Student: Which surface of the target, a SnoaL-like domain-containing protein from Cytophagales, does this nanobody cover?

Target: MDSYQAKKLVTDYIEAYNRFDVAGMMAPLHDEVTFRNVAGGEVSLTTHGKAEFQAQAEQAKQYFSQREQRVTDWQIADNRVEVLIDYSAVAAMDFPNGLKTGDTLQLQGKSVFQFADGKIIAIDDIS

Starting nanobody: QVQLVESGGGLVQPGRSLRLSCAASGYSLIGQILAWYRQAPGKQRELVASILDARVIYYADSVKGRFTISRDNGKNTVYLQMNSLKPEDTAVYYCNVYEKDYWGQGTQVTVSS

Predicted complex (target, then binder):
């Protein structure tokens, strides 16, 4: 897969995320996609396949009224795209840690994408 | 029909580690805000850690750097890794699905020489 096509798949995924468009997030994904959250060097969440990914993505829509992954840097290699992300969101509910509806959350992170069969097969969201 | 079952508690010496698990049945944990609370005798129940995803993880100041919350959606399970345990960590630990106010029955952790 050339670097232009890889960047397009990642861009489509991120733009769909920012629109709360789960169908658009799913479109660039391989049927066997693995999604992982990695925090402090440990995997804190894993989904396997499109069905688990979709269920996670649909549930996640309820927690924020606005959300944005803004890419600040790209590293594109053979079968791998890394992006640095400025993440911002506005809470749509009260969270157990004291974050209130309407509060802004801002974080920095990294996402790593891997590809198979012209699709995204692995996503690691790292913070 | 929803059941949350905590396990992994016990009596340990200060400085040791424990790993708590909470397995859910009758309800999918996918996409939910999951939390661990604890309650020492005579005290109010307090939030220890909560997790939505890798970007939205919170720890109480008293456990930050020592405790790690994680989840495995394929096993429908949430975990609490507790390192460098102190006598002040002695409590019953409860897992919780925040949005649904589902609670387990708790698991006792006792840190004592």
């Amino acid at each position: 897969m050339d670097s232009y096509q890889a960047k397009k798949l990642v861009t489509d995924y991120i733009e769909a995320y920012n629109r709360f468009d789960v169908a658009g997030m799913m479109a660039p994904l391989h049927d066997e996609v693995t999604f992982r959250n990695v925090a402090g060097g440990e995997v804190s969440l894993t989904t396997h396949g499109k069905a688990e990914f979709q269920a996670q993505a649909e549930q996640a829509k309820q927690y924020f009224s606005q959300r944005e992954q803004r890419v600040t840097d790209w590293q594109i290699a053979d079968n791998r795209v890394e992006v640095l992300i400025d993440y911002s969101a506005v809470a749509a509910m009260d969270f157990p840690n004291g974050l209130k509806t309407g509060d802004t959350l801002q974080l920095q992170g990294k996402s790593v994408f891997q590809f198979a069969d012209g699709k995204i097969i692995a996503i690691d969201d790292i913070s | 029909q929803v059941q949350l079952v905590e396990s992994g508690g016990g009596l340990v010496q200060p400085g040791r580690s424990l790993r708590l698990s909470c397995a859910a049945s009758g309800y999918s944990l996918i996409g939910q805000i999951l939390a661990w609370y604890r309650q020492a005798p005579g005290k109010q129940r307090e939030l220890v850690a909560s997790i939505l995803d890798a970007r939205v993880i919170y720890y109480a100041d008293s456990v930050k750097g020592r405790f790690t919350i994680s989840r495995d959606n394929g096993k429908n399970t949430v975990y609490l890794q507790m390192n460098s345990l102190k006598p002040e960590d002695t409590a019953v630990y409860y897992c919780n699905v925040y949005e649904k106010d589902y609670w387990g029955q708790g698991t006792q952790v006792t840190v004592s020489s």

Tutor: It covers a helix bearing Gln56 and Tyr63, a loop from Met93 to Asn97, and strands carrying Ser44, Tyr87 and Asp125. Each chain is numbered sequentially, so the nanobody follows no antibody numbering scheme. All structures and binding verdicts here come from computation, not measurement.

Student: What happens with I33V, in the binder's CDR1?

Tutor: Predicted affinity decreases. Ile33 rests against the target's Tyr63, Met93, Phe95 and Pro96. Valine is a carbon shorter and may fill this hydrophobic patch less well here, though the mutant has no reliable pose to confirm that. The start remains the working design.

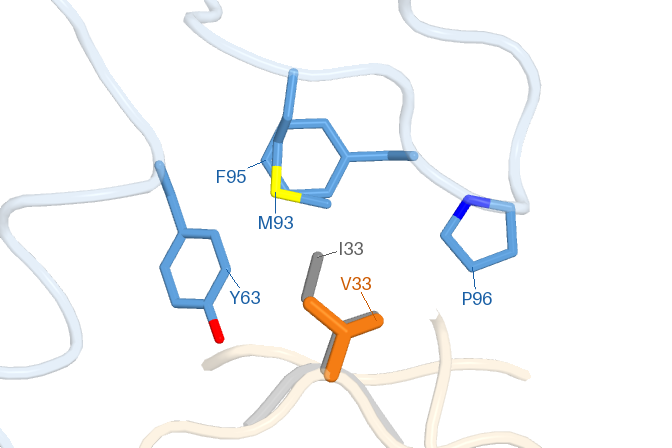
I33V beside the target's Tyr63, Met93, Phe95 and Pro96, with the old side chain gray, the new one orange and target residues blue. Each close-up shows one of several predicted models, with close polar atoms joined by dashes; a bond that most other predictions lack is treated as absent in the text.

Student: What about S50T and R55Y in CDR2, with Y98K in CDR3?

Tutor: Predicted binding is sharply reduced, and the mutant cannot be placed with confidence. Binder Ser50 only grazes the target's Pro96, but Arg55 forms a salt bridge with Asp125 and a hydrogen bond to Ser111, while Tyr98 lies along the Met93 to Pro96 loop. Losing either the charge pair or the ring could be costly, but the effects cannot be separated. None is kept.

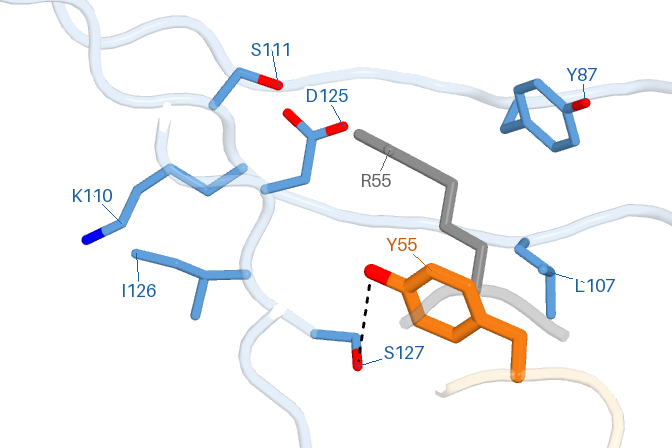
R55Y among the target's Tyr87, Ser111, Asp125 and Ser127.

Student: And S28T, V56A and E99P together?

Tutor: They are predicted to be tolerated, without gain. Binder position 28, in CDR1, has no lasting contact either way. Ala56, in CDR2, loses valine's contact with the target's Phe95. In CDR3, Pro99 trades glutamate's hydrogen bond to Tyr63 for packing on Met93. Those old contacts look dispensable or compensated, and the working design stays.

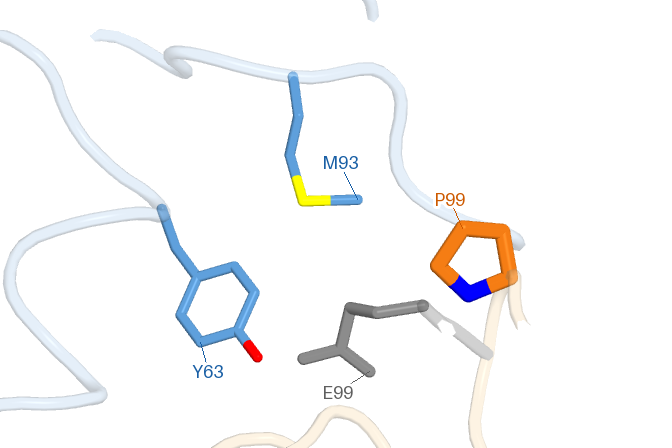
E99P near the target's Tyr63 and Met93.

Student: How does D53N fare, in CDR2?

Tutor: It is predicted to boost binding and is carried forward. Aspartate and asparagine both just brush the target's Asn37, and the binder's Ile30 and Val56 actually lose packing on Ala55 and Phe95. The contacts don't explain the gain. Shedding a negative charge near a surface that includes Asp125 is one possibility.

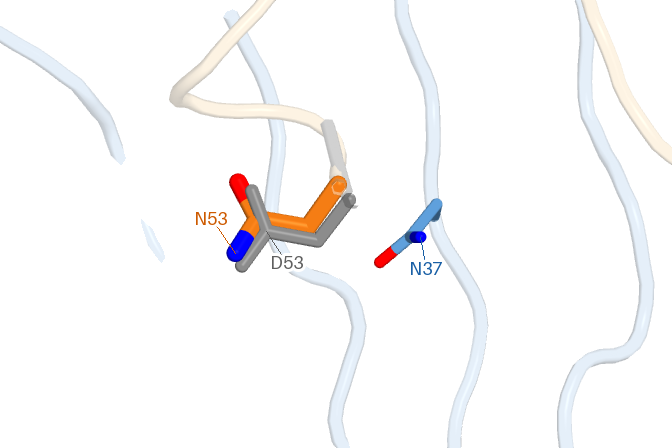
D53N next to the target's Asn37.

Student: What do Q32L, R55W and K100Y do on that background?

Tutor: Predicted affinity increases, and all three enter the working design. Binder Trp55 gives up arginine's salt bridge but packs against the target's Gln69, Ile85, Tyr87, Gly109, Asp125 and Ser127, and hydrogen-bonds to the Ile126 backbone. An indole offers both a broad face and an NH donor, which seems to suit this pocket. Leu32 in CDR1 only skims Gln59 and Tyr63, as glutamine does, and position 100 in CDR3 has no stable contact. Tryptophan is the most visible change, but the credit belongs to the group.

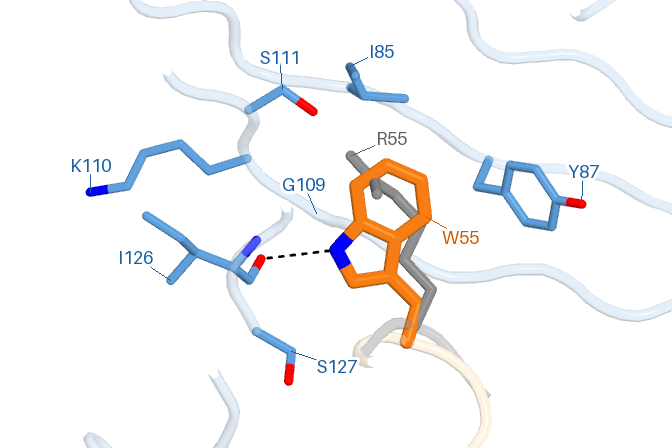
R55W among the target's Ile85, Tyr87, Gly109, Ile126 and Ser127.

Student: What is the effect of Y98L?

Tutor: This substitution is predicted to diminish binding, so tyrosine stays. Binder Tyr98 covers the target's Met93, Asp94, Phe95 and Pro96 and hydrogen-bonds to the Asp94 backbone. Leucine retains only Met93 and Pro96, and contacts gained by the binder's Ser50 and Asn73 do not make up the difference. The loop seems to prefer a flat ring with a donor.

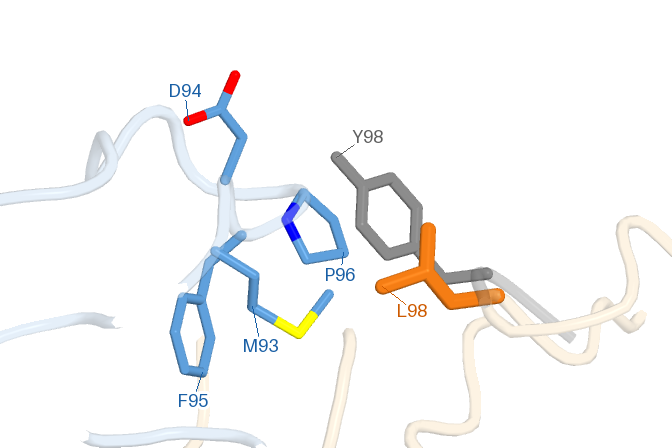
Y98L against the target's Met93, Asp94, Phe95 and Pro96.

Student: And W55L?

Tutor: It is predicted to be severely damaging, and no trustworthy pose emerges. Leucine is hydrophobic too, but it is much smaller than binder Trp55 and has no side-chain donor for the target's Ile126 backbone. Hydrophobicity alone is apparently not enough for this pocket. Tryptophan stays.

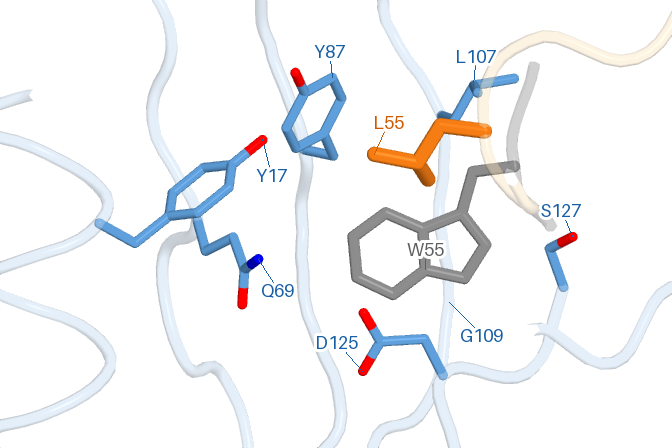
W55L amid the target's Gln69, Tyr87, Leu107, Asp125 and Ser127.

Student: What does G31S do in CDR1?

Tutor: Predicted binding is essentially unchanged. Binder Gly31 hydrogen-bonds through its backbone to the target's Tyr63. Serine preserves that, adds a bond to the Gln56 backbone and touches Gln59. New polar contacts may only repay the cost of displacing water. Glycine is retained.

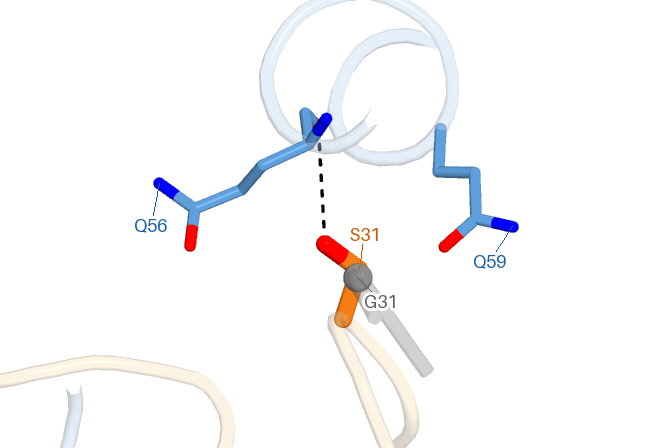
G31S beside the target's Gln56 and Gln59.

Student: How about Y58N, in CDR2?

Tutor: It is predicted to be tolerated, but is not adopted. Binder Tyr58 leans on the target's Asn97, and asparagine keeps that contact while adding a hydrogen bond. Meanwhile, framework Ser70 loses its bond to the target's Glu42. The ring at position 58 does not appear essential.

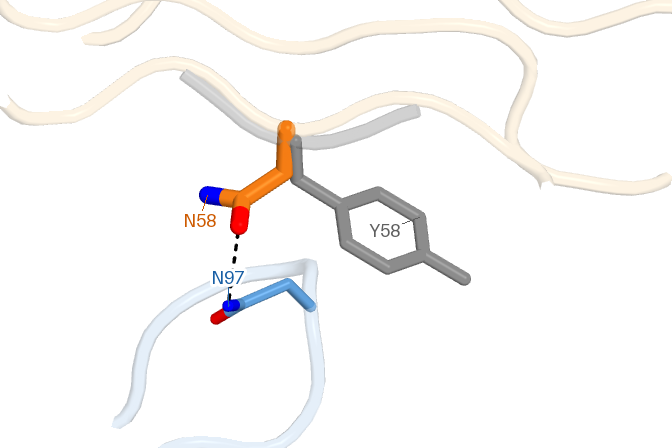
Y58N next to the target's Asn97.

Student: What comes of combining S28T, I33V, V56L and E99N?

Tutor: Predicted binding is improved, and this mutant becomes the working design. Binder Val56 only grazes its neighbors, whereas the longer leucine packs on the target's hydrophobic Phe64 and Leu105, although binder Leu52 loses Phe64. Asn99 keeps glutamate's hydrogen bond to Tyr63 without the charge. Val33 holds isoleucine's contacts with Tyr63, Phe95 and Pro96, and Thr28 has no steady partner.

No single substitution can claim the gain. I33V alone lowers predicted affinity in the starting design, so either its effect depends on context or its companions outweigh it.

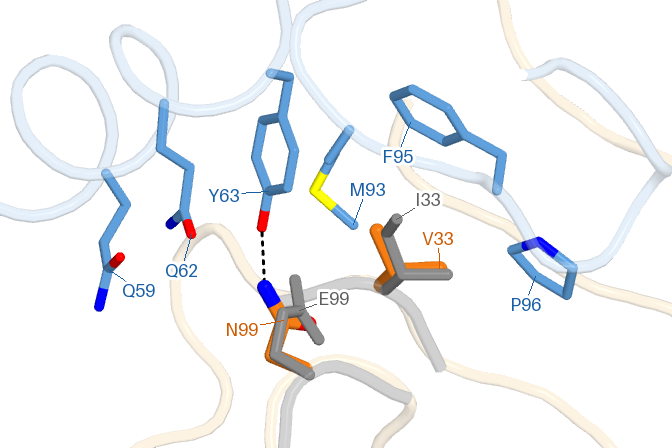
I33V and E99N near the target's Gln62, Tyr63, Phe95 and Pro96.

Student: Then what about V33A?

Tutor: The mutant is far less likely to bind, by the model, and its pose is uncertain. Binder Val33 sits against the target's Tyr63, Phe95 and Pro96, and alanine's lone methyl probably leaves a gap between those rings. Valine remains.

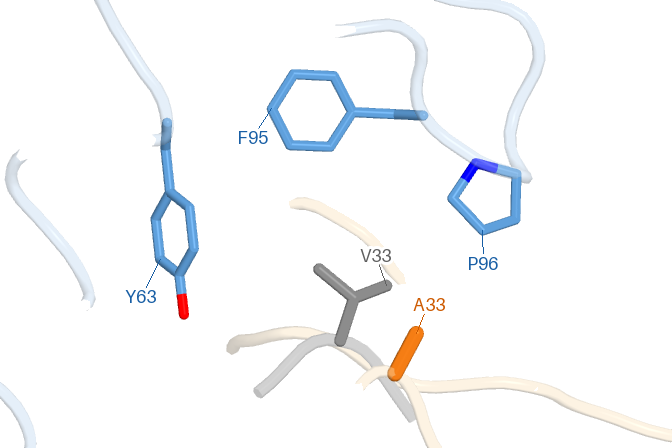
V33A facing the target's Tyr63, Phe95 and Pro96.

Student: And I30Q, G31S and V33Y, all in CDR1?

Tutor: Predicted affinity decreases steeply, with no dependable pose, so the set is dropped. Binder Ile30 lies on the target's helix at Glu52, Ala55 and Gln56, and glutamine would make that contact more polar. Tyrosine may be too bulky for the space Val33 occupies. Since G31S alone is tolerated in an earlier design, suspicion falls on the other two, without deciding between them.

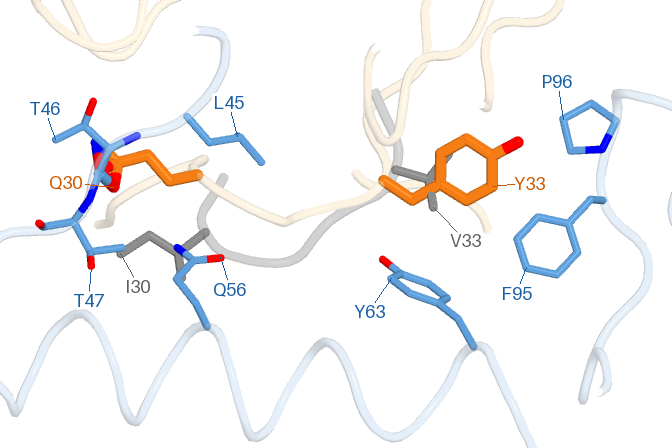
I30Q and V33Y with the target's Leu45, Gln56, Tyr63, Phe95 and Pro96.

Student: What does Y100M do?

Tutor: It is predicted to diminish binding greatly, and the mutant lacks a convincing pose. Binder Tyr100 makes only glancing contact with the target's Gln59, so the contacts don't account for this. In this design the ring might support the shape of CDR3, but that is conjecture. Tyrosine is kept.

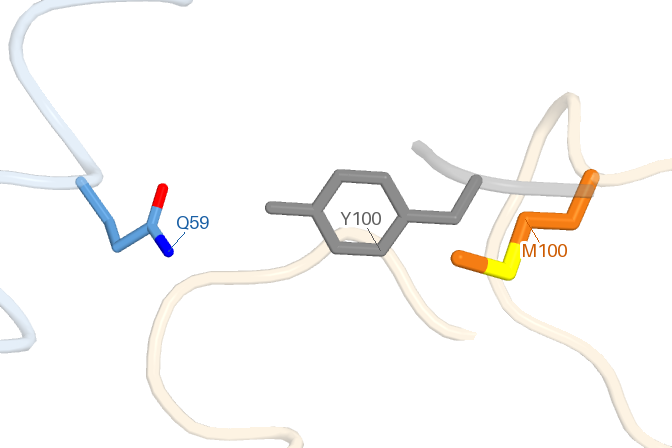
Y100M, laid onto the earlier design's pose, near the target's Gln59.

Student: What is the result of Y58F?

Tutor: Predicted binding holds about level. Phenylalanine rests on the target's Asn97 just as binder Tyr58 does, suggesting that the hydroxyl adds little. With asparagine also tolerated, this looks like a permissive position. The working design is unaltered.

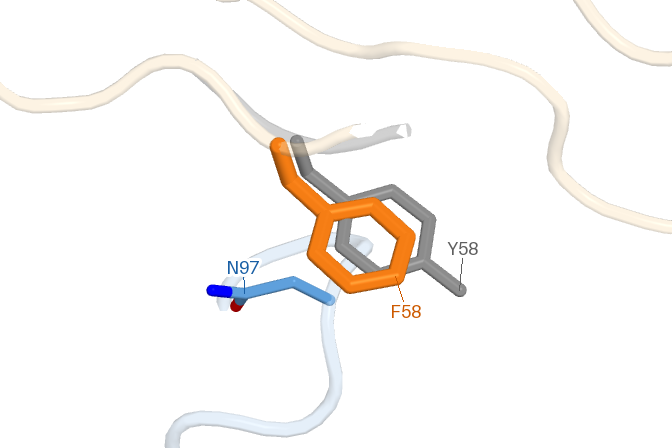
Y58F against the target's Asn97.

Student: How do L32T, L52A, Y98L and N99Q fare together?

Tutor: They are predicted to be heavily damaging and are set aside. Binder Leu98 again loses the target's Asp94 and Phe95, including the backbone hydrogen bond. Gln99 touches Met93 instead of bonding to Tyr63. Ala52 still meets Tyr63, though with a smaller side chain, and Thr32 only brushes it. Y98L is unfavorable alone in an earlier design and probably contributes, but the larger drop suggests that other substitutions do too.

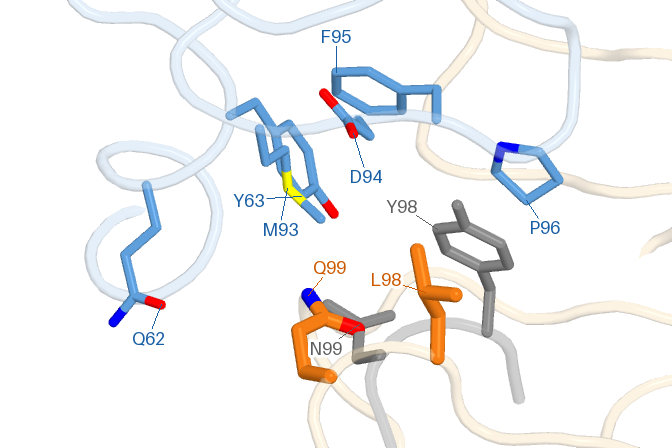
Y98L and N99Q near the target's Tyr63, Met93, Asp94, Phe95 and Pro96.

Student: And Y98W?

Tutor: That is predicted to be advantageous, and it is kept. Like tyrosine, binder Trp98 hydrogen-bonds to the target's Asp94 backbone and packs on Asp94, Phe95 and Pro96, though it lets go of Met93. The gain involves no new partner at this position, so the broader ring may simply fit the loop more closely.

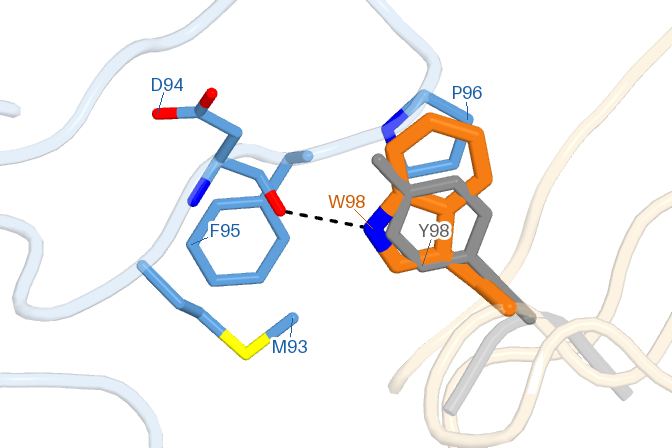
Y98W along the target's Met93, Asp94, Phe95 and Pro96.

Student: Which design comes out best overall?

Tutor: That Y98W mutant, which also carries S28T, Q32L, I33V, D53N, R55W, V56L, E99N and K100Y. Its interface is modelled with confidence, and its predicted binding is greatly improved over the start.

Final nanobody: QVQLVESGGGLVQPGRSLRLSCAASGYTLIGLVLAWYRQAPGKQRELVASILNAWLIYYADSVKGRFTISRDNGKNTVYLQMNSLKPEDTAVYYCNVWNYDYWGQGTQVTVSS

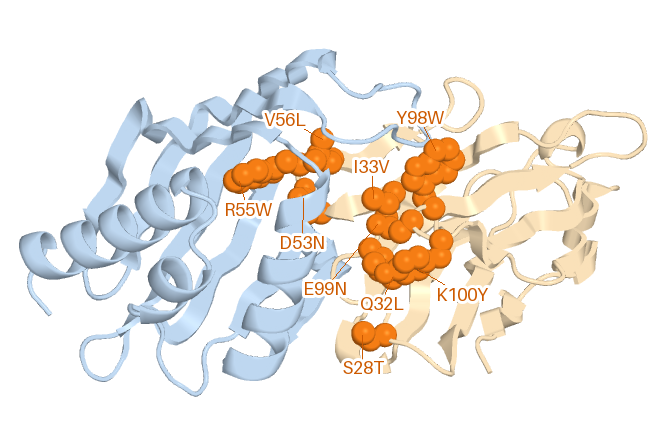
The whole final complex, with the target pale blue, the binder pale orange and side chains that differ from the start as orange spheres.

Student: So what does this target want from a binder?

Tutor: The predictions favor large aromatics with hydrogen-bond donors at binder positions 55 and 98. Trp55 fills the pocket by the target's Tyr87 and bonds to the Ile126 backbone, while Trp98 covers Phe95 and Pro96 and bonds to the Asp94 backbone. They also favor a medium, branched hydrophobic residue at binder position 33, against the target's Tyr63, Phe95 and Pro96, and neutral asparagine at 53.

Less certainly, because the evidence comes from combined substitutions, they favor binder Ile30 on the helix, Leu56 against Phe64 and Leu105, and Asn99 bonding to Tyr63. Framework Arg71 pairs its backbone with the target's Ser44 and Leu45, though no mutant tests it. Binder position 58 accepts some variety, and 31 accepts serine.

The predictions argue against leucine at binder positions 55 or 98, alanine at 33 and possibly a bulky ring there, and methionine in place of Tyr100, however slight that residue's contact appears.